Mutating a minibinder against Streptomyces RacO

Target, the RacO protein from Streptomyces (possibly a single domain of it): MSEEITKVGNVSQQRYEQIVSELRQVVEQQTQGQFLIGDRALEIEPMREKGGSHAPAPGDELFTVRDSLFRLAEDIGLAYRTVESARWTASRWPKERRQSGVSFTVHKIFAAIADEGERFELITSPPPGKAKWTPDEANRRTGRQVVKPVSPQEKITAIHALARDEDVAAVVT

Starting binder, 66 residues: SADFYEYFNDFDDAVDWANRNKDRDPDVRDFYDRFQRAQKRGSYSAFERAYDDFRDWFERNGYRFQ

Modelled complex:
């Protein structure tokens, strides 16, 4: 009752807190679903101990994701890349290391960190003043500092930095 | 041409192959360096783009390594 002086957009603080509680559950369900896709893809096609084969390797059975995971993706109505990235992310996050209350996207971003100990520690320690990791915070922590340029010169500098980066989309060319 | 997915089952396969072949072809060394930079920064988007570019290159050029 005494907290009516602050609203969140068009809703009361109480209604906002109800919405937050509901949507946290939705985010958790989505995260669990994406990890499940990854875990089942790993069951169908385990990660190789030694990656990359341009010919049958000695002692290995010939297999391809063309025969298994492309079919899985089609059968469940997802793009292969969705299955591929879920599988890879799940492989880098043992079940006991997956952080409740952290989205799948944040786990995927941190999965790119090569050092396993660094990855596991980082996900449990959101930035000061933040209760939860967000993709923006995760990208700032692990990638380029996201600084929004405000002057023409700052925009030109940011464009040159991006142009020197290998992140240019192949589809443009 | 080569069917990339006949040879590579995941992102790590591409990195490992590039590492093993980087001294045989300057393009392969460039891809390996891109993978390493992306992993050092922890940038998934840079890593994914390097992987997609490597796939396109491999489908055009991988036959030379068979």
């Amino acid at each position: 009752m005494s907290e009516e002086i602050t609203k969140v957009g068009n809703v009361s603080q109480q209604r906002y807190e109800q919405i937050v509680s509901e949507l946290r559950q939705v985010v958790e369900q989505q995260t669990q679903g994406q990890f499940l896709i990854g875990d089942r893809a790993l069951e169908i096609e385990p990660m190789r101990e030694k990656g990359g084969s341009h010919a049958p390797a000695p002692g290995d059975e010939l297999f391809t994701v063309r025969d298994s995971l492309f079919r899985l993706a089609e059968d469940i109505g997802l793009a292969y890349r969705t299955v591929e990235s879920a599988r890879w992310t799940a492989s880098r996050w043992p079940k006991e290391r997956r952080q409740s209350g952290v989205s799948f996207t944040v786990h995927k971003i941190f999965a790119a960190i090569a050092d396993e100990g660094e990855r596991f520690e980082l996900i449990t320690s959101p930035p000061p003043g933040k209760a939860k990791w967000t993709p923006d915070e995760a990208n700032r922590r692990t990638g380029r500092q996201v600084v929004k340029p405000v002057s023409p010169q700052e925009k030109i500098t940011a464009i040159h930095a991006l142009a020197r980066d290998e992140d240019v989309a192949a589809v443009v060319t | 041409s080569a069917d990339f997915y006949e040879y590579f089952n995941d992102f790590d396969d591409a990195v490992d192959w590039a590492n093993r072949n980087k001294d045989r072809d300057p393009d392969v060394r460039d891809f390996y360096d891109r993978f390493q930079r992306a992993q050092k920064r922890g940038s998934y988007s840079a890593f994914e783009r390097a992987y997609d570019d490597f796939r396109d290159w491999f489908e055009r050029n991988g036959y030379r390594f068979q």

The site combines a helical face of RacO, including R66, R81, E84, R87 and W88, with a loop running through M47, G51, G52 and H54. The binder's N-terminal loop and helix 1 lie along that target loop and reach its neighboring helices, while binder helix 3 meets target R81, E84 and W88.

All structures and binding outcomes here are computed predictions, with no measurements behind them. Each variant is compared with the template, meaning the best design so far, and mutations always refer to the binder.

1. D10E, in the N-terminal loop, is expected to reduce affinity sharply. Binder D10 rests against target M47, whereas the glutamate variant cannot be placed reliably on the target. The charge is unchanged, so the extra methylene may put the carboxylate where this part of the site cannot accommodate it.

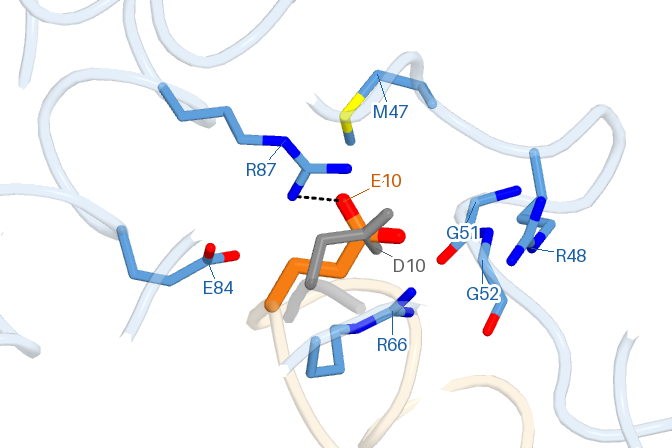
D10E near target M47, R48 and R87, with the old side chain in gray, the new one in orange and target residues in blue. Throughout, dashed lines are the polar contacts of just the one model drawn; the text goes by what most predictions agree on, which may be fewer bonds.

2. R49K, in helix 3, leaves predicted affinity about the same. The arginine only grazes target A169, and the lysine only grazes target T157. Exchanging one positive side chain for another at the fringe seems to matter little, and the template stays.

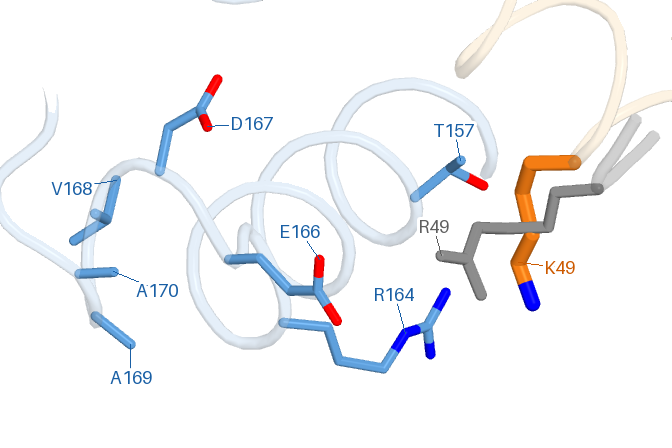
R49K with target T157 and A169 among the surrounding residues.

3. R41T/E48D, in helices 2 and 3, is far inferior by the score. In the template, binder R41 brushes target T142, G143 and R144, while binder E48 lies against target R81 and forms a salt bridge with it. The variant has no dependable binding pose. A shorter acid might struggle to reach R81, but the two effects cannot be separated.

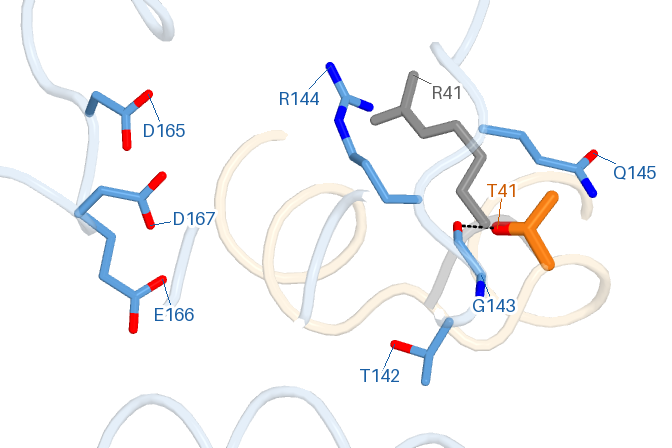
R41T beside target T142, G143 and R144.

4. With R34M/D53E, also in helices 2 and 3, predicted affinity falls steeply. Neither original residue has a consistent contact with the target, yet no convincing complex emerges for the variant. The contacts do not explain this result.

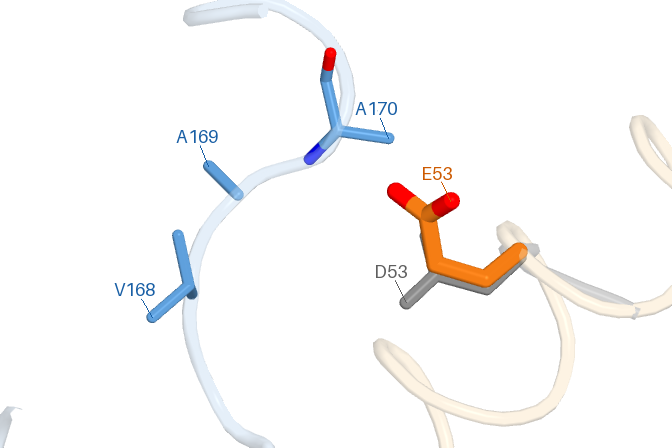
D53E near target V168, A169 and A170, with the variant overlaid on the template's pose.

5. D53M alone is expected to give a weaker binder. Methionine reaches target Q153, where the aspartate had no steady partner, and binder Y44 gains a hydrogen bond to target S85. However, the backbone of binder G42 loses its hydrogen bond to target T142, and binder E48 loses its packing against target R81. Those losses may outweigh the gains.

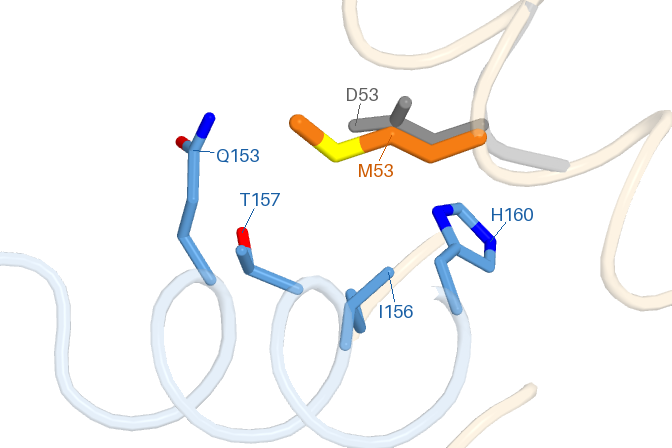
D53M near target Q153 and T157, with the previous binder overlaid on the new pose.

6. D10K reverses a charge in the N-terminal loop, and predicted affinity drops heavily. The aspartate's contact with target M47 gives way to an uncertain placement of the whole binder. Nearby target R48 and R87 could repel a lysine, but since glutamate also fares badly, the position probably needs aspartate's short reach too.

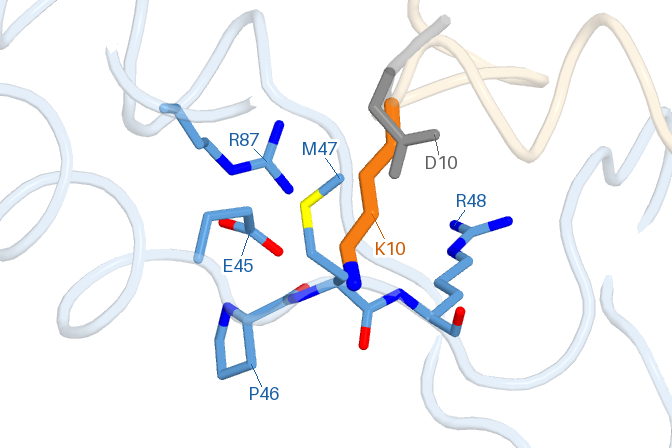
D10K among target M47, R48 and R87, with the variant superimposed on the template's pose.

7. E6D/F47L, in the N-terminal loop and helix 3, is superior by the score and becomes the template. Binder position 6 trades packing against target T64 for a salt bridge with target R66, while leucine keeps the phenylalanine's contact with target W88. The pose shifts: binder Y7, D10 and D12 gain contacts with target G52, W88 and M47, respectively. In exchange, binder D10 leaves target M47, binder F11 leaves target E84, and binder N9 loses its backbone hydrogen bond to target R87. Neither mutation can take the credit alone.

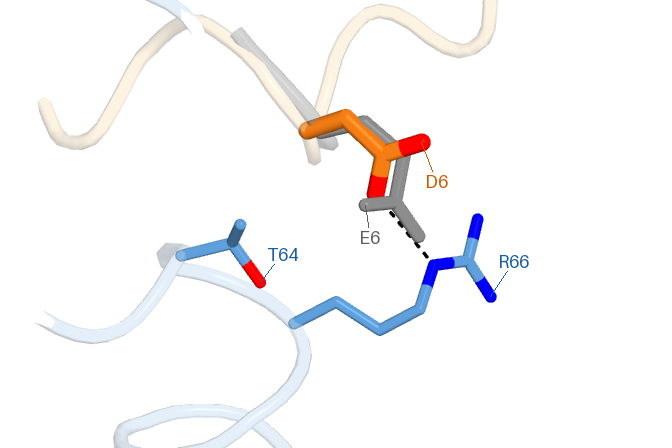
E6D beside target T64 and R66, with the previous binder overlaid on the new pose.

8. R49K, now on the new template, is about level by the score. The arginine skims target A161, and the lysine finds no lasting partner. There is apparently little to gain or lose here, so R49 stays.

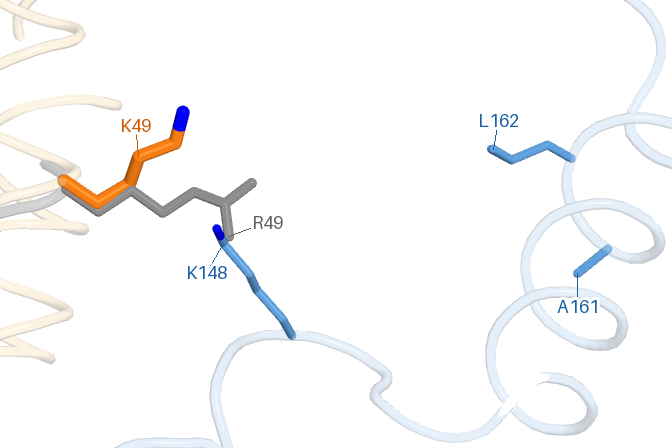
R49K with target K148, A161 and L162.

9. D16E, in helix 1, is expected to make a much weaker binder. The aspartate hydrogen-bonds to the backbone of target G51; glutamate still touches that glycine but loses the bond. The binder also shifts, separating its Y7, D13 and Y44 from target H54, R48 and A112, respectively. A backbone partner offers little freedom to adjust, which may explain why one added methylene costs so much.

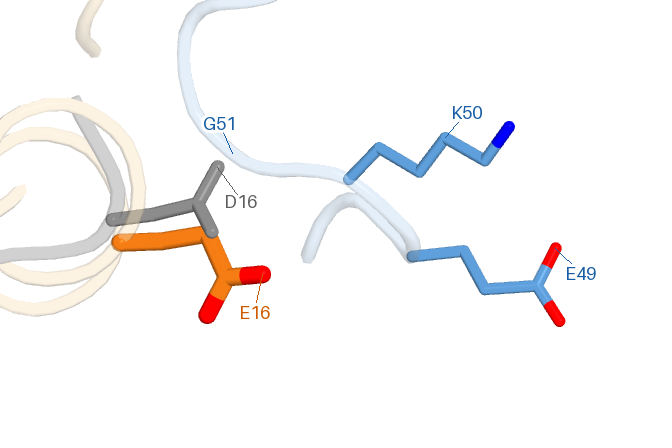
D16E next to target E49, K50 and G51.

10. R37Q/R41S removes two positive charges from helix 2 with no clear change in predicted affinity. Binder position 37 loses its faint contact with target V147 and K148, and position 41 goes from lying against target G143 and Q145 to just brushing T142 and G143. Binder E48 regains packing with target R81, while binder D12 loses target M47. Neither arginine looks essential, and the pair is not carried forward.

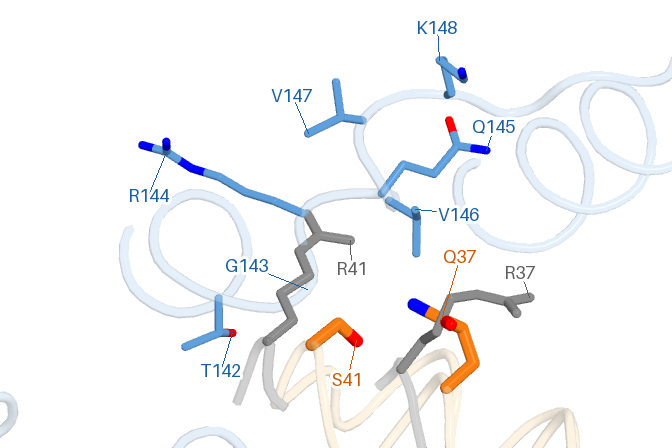
R37Q and R41S along the target stretch from T142 to K148.

11. G42W, in the loop between helices 2 and 3, is expected to enhance affinity and is kept. Glycine hardly reaches target I109, A112, I113 and T142, whereas tryptophan settles against target I113, E118, L122, T142 and Q145. The pose adjusts, and binder D10 recovers its contact with target M47. The likely benefit is that the large indole covers a partly hydrophobic patch that glycine leaves open.

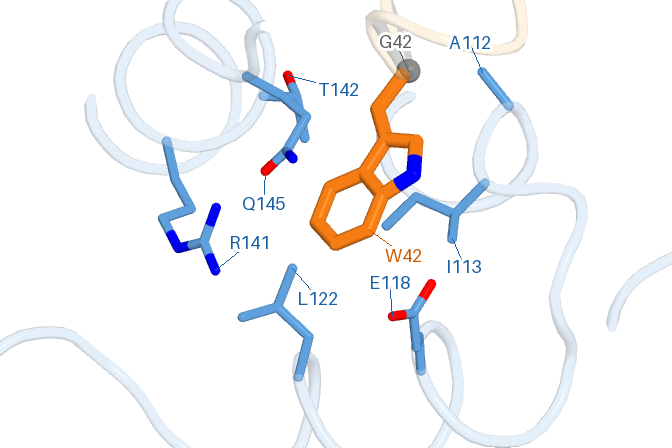
G42W among target I113, E118, L122, T142 and Q145, with the previous binder overlaid on the new pose.

12. With N9A, in the N-terminal loop, predicted affinity rises, and this variant becomes the template. Asparagine hydrogen-bonds to target R48, touches target L69 and bonds through its backbone to target R87; alanine makes only glancing contacts. Binder Y5, however, gains packing against target V65 and backbone-to-backbone hydrogen bonds with V65 and R66, though binder D6 loses a backbone bond to target R48. A smaller residue plausibly lets the loop seat better, even at the cost of its own hydrogen bonds.

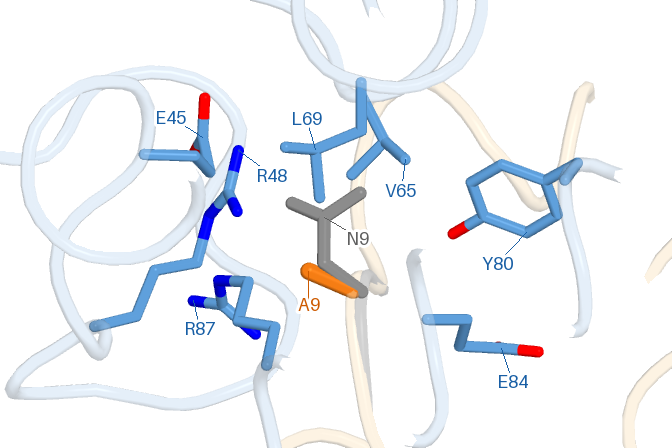
N9A surrounded by target R48, V65, L69, Y80 and R87.

13. Y7F removes a hydroxyl from the same loop and is far inferior by the score. Tyrosine lies against target G52 and H54 and shares a backbone hydrogen bond with G52, but phenylalanine only grazes target G52 and S53. In the shifted pose, binder Y5 loses its backbone bond to target V65 and binder D13 loses its packing with target R48. A new backbone bond from binder W42 to target T142 does not compensate. The polar group may help position the ring and its loop.

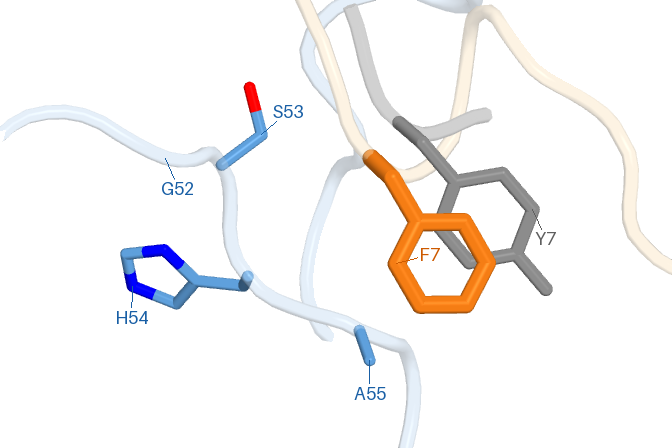
Y7F beside target G52, S53 and H54.

14. Y7H is expected to bind about as well as the template, which keeps its tyrosine. Histidine preserves the backbone pairing with target G52 and the packing against G52 and H54, and adds a side-chain hydrogen bond to the G52 backbone. Taken with Y7F, this suggests that the position suits an aromatic ring carrying a polar group.

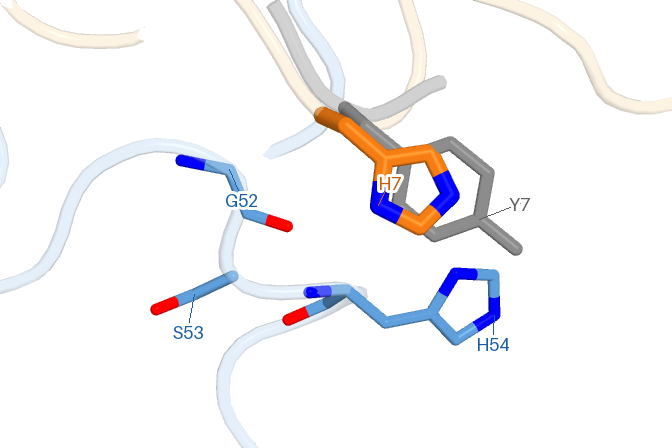
Y7H beside target G52, S53 and H54.

15. F8Y adds a hydroxyl at the next loop position, and predicted affinity falls sharply. Phenylalanine sits against target G52, while the tyrosine variant has no trustworthy pose. The hydroxyl may be crowded or buried without a partner, though the contacts cannot establish either.

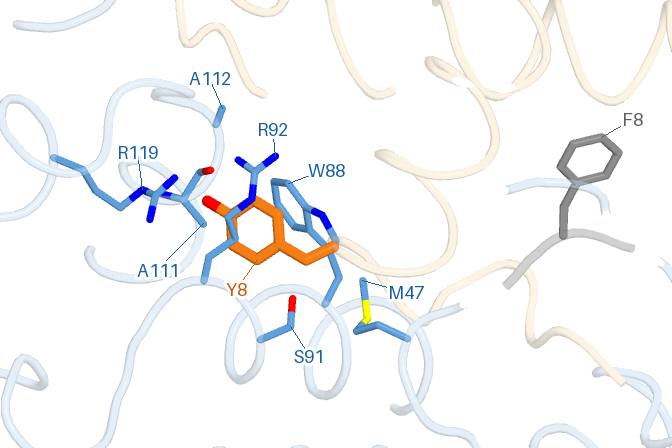
F8Y near target M47, W88, S91 and R92, with the variant superimposed on the template's pose.

16. A9D/R41S, in the N-terminal loop and helix 2, is expected to reduce affinity greatly. Binder A9 lightly touches a group of target residues including E45, L69 and E84, and binder R41 rests on target V147. The variant cannot be positioned with confidence. Since R41S was tolerated alongside R37Q, suspicion falls on placing an acid near two target glutamates. That was an earlier template, however, and A9D is not tested alone.

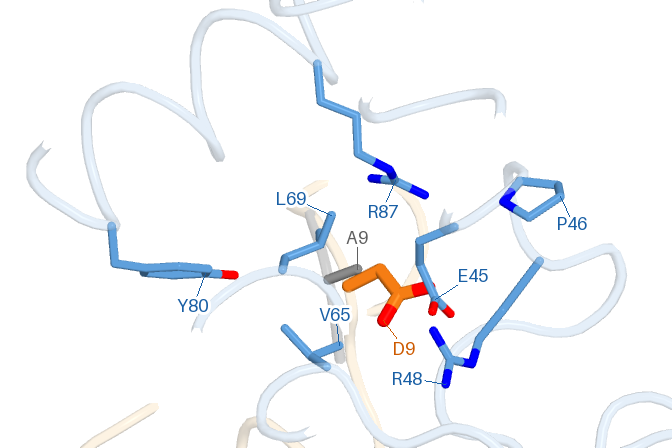
A9D among target E45, R48, L69 and R87, with the variant overlaid on the template's pose.

17. L47Q, in helix 3, leaves predicted affinity essentially unchanged and is not adopted. Leucine contacts target W88, whereas glutamine lies against target A112 and hydrogen-bonds to its backbone. Binder F11, D12 and D13 lose packing with target W88, M47 and R48, respectively, so the new polar contact may simply offset those losses.

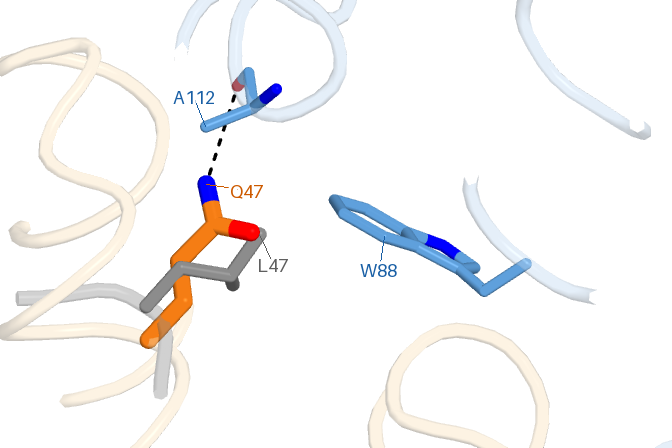
L47Q with target W88 and A112.

18. K40L/R49K, in helices 2 and 3, is neither clearly superior nor inferior by the score, so the template stands. Binder K40 rests against target V147, while leucine only skims Q145 and V147, and binder R41 also loses its packing there. Position 49 has no steady contact either way. The contacts with target V147 appear to contribute little.

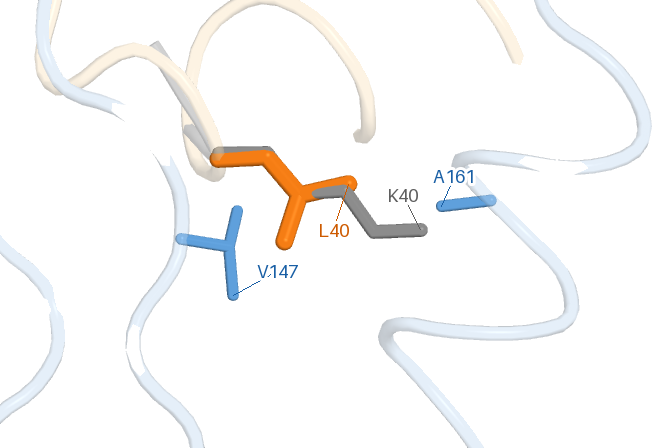
K40L with target V147 and A161, with the previous binder overlaid on the new pose.

The best design overall is variant 12, which carries E6D/N9A/G42W/F47L. Its interface is predicted with confidence, and it is expected to be a much stronger binder than the starting design.

Final sequence: SADFYDYFADFDDAVDWANRNKDRDPDVRDFYDRFQRAQKRWSYSALERAYDDFRDWFERNGYRFQ

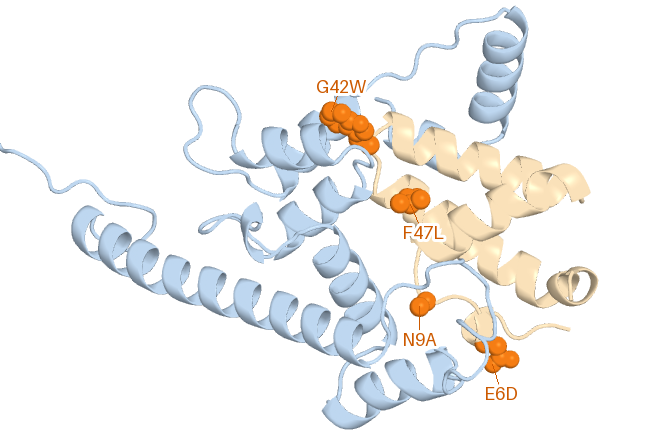
The final complex, with the target in pale blue, the binder in pale orange and the side chains that differ from the start as orange spheres.

The predictions favor a binder whose N-terminal loop and first helix fit closely around the target's M47 to H54 loop. Binder Y5 pairs its backbone with target V65 and R66. Among the residues tried, position 7 prefers a polar aromatic, position 8 phenylalanine and position 9 a small, neutral alanine. Positions 10 and 16 favor the short acid aspartate, which in the final model engages target R87 and the G51 backbone, respectively.

Other binder acids meet target arginines: D3 pairs with R66, D12 with R92, D13 with R48, and E48 and D52 with R81, though none is tested individually. Binder F11, Y44 and L47 gather around target W88, with position 47 also tolerating glutamine. At binder position 42, the predictions favor a large aromatic that reaches target I113 and L122.

They disfavor lengthening binder D10 or D16, reversing the charge at position 10, removing the polar group at 7, adding a hydroxyl at 8 and, less certainly, putting an acid at 9. Binder D53 is also best left alone, since both variants that change it are inferior by the score. Positions 37, 40, 41 and 49 each tolerate a substitution, but none shows a predicted gain.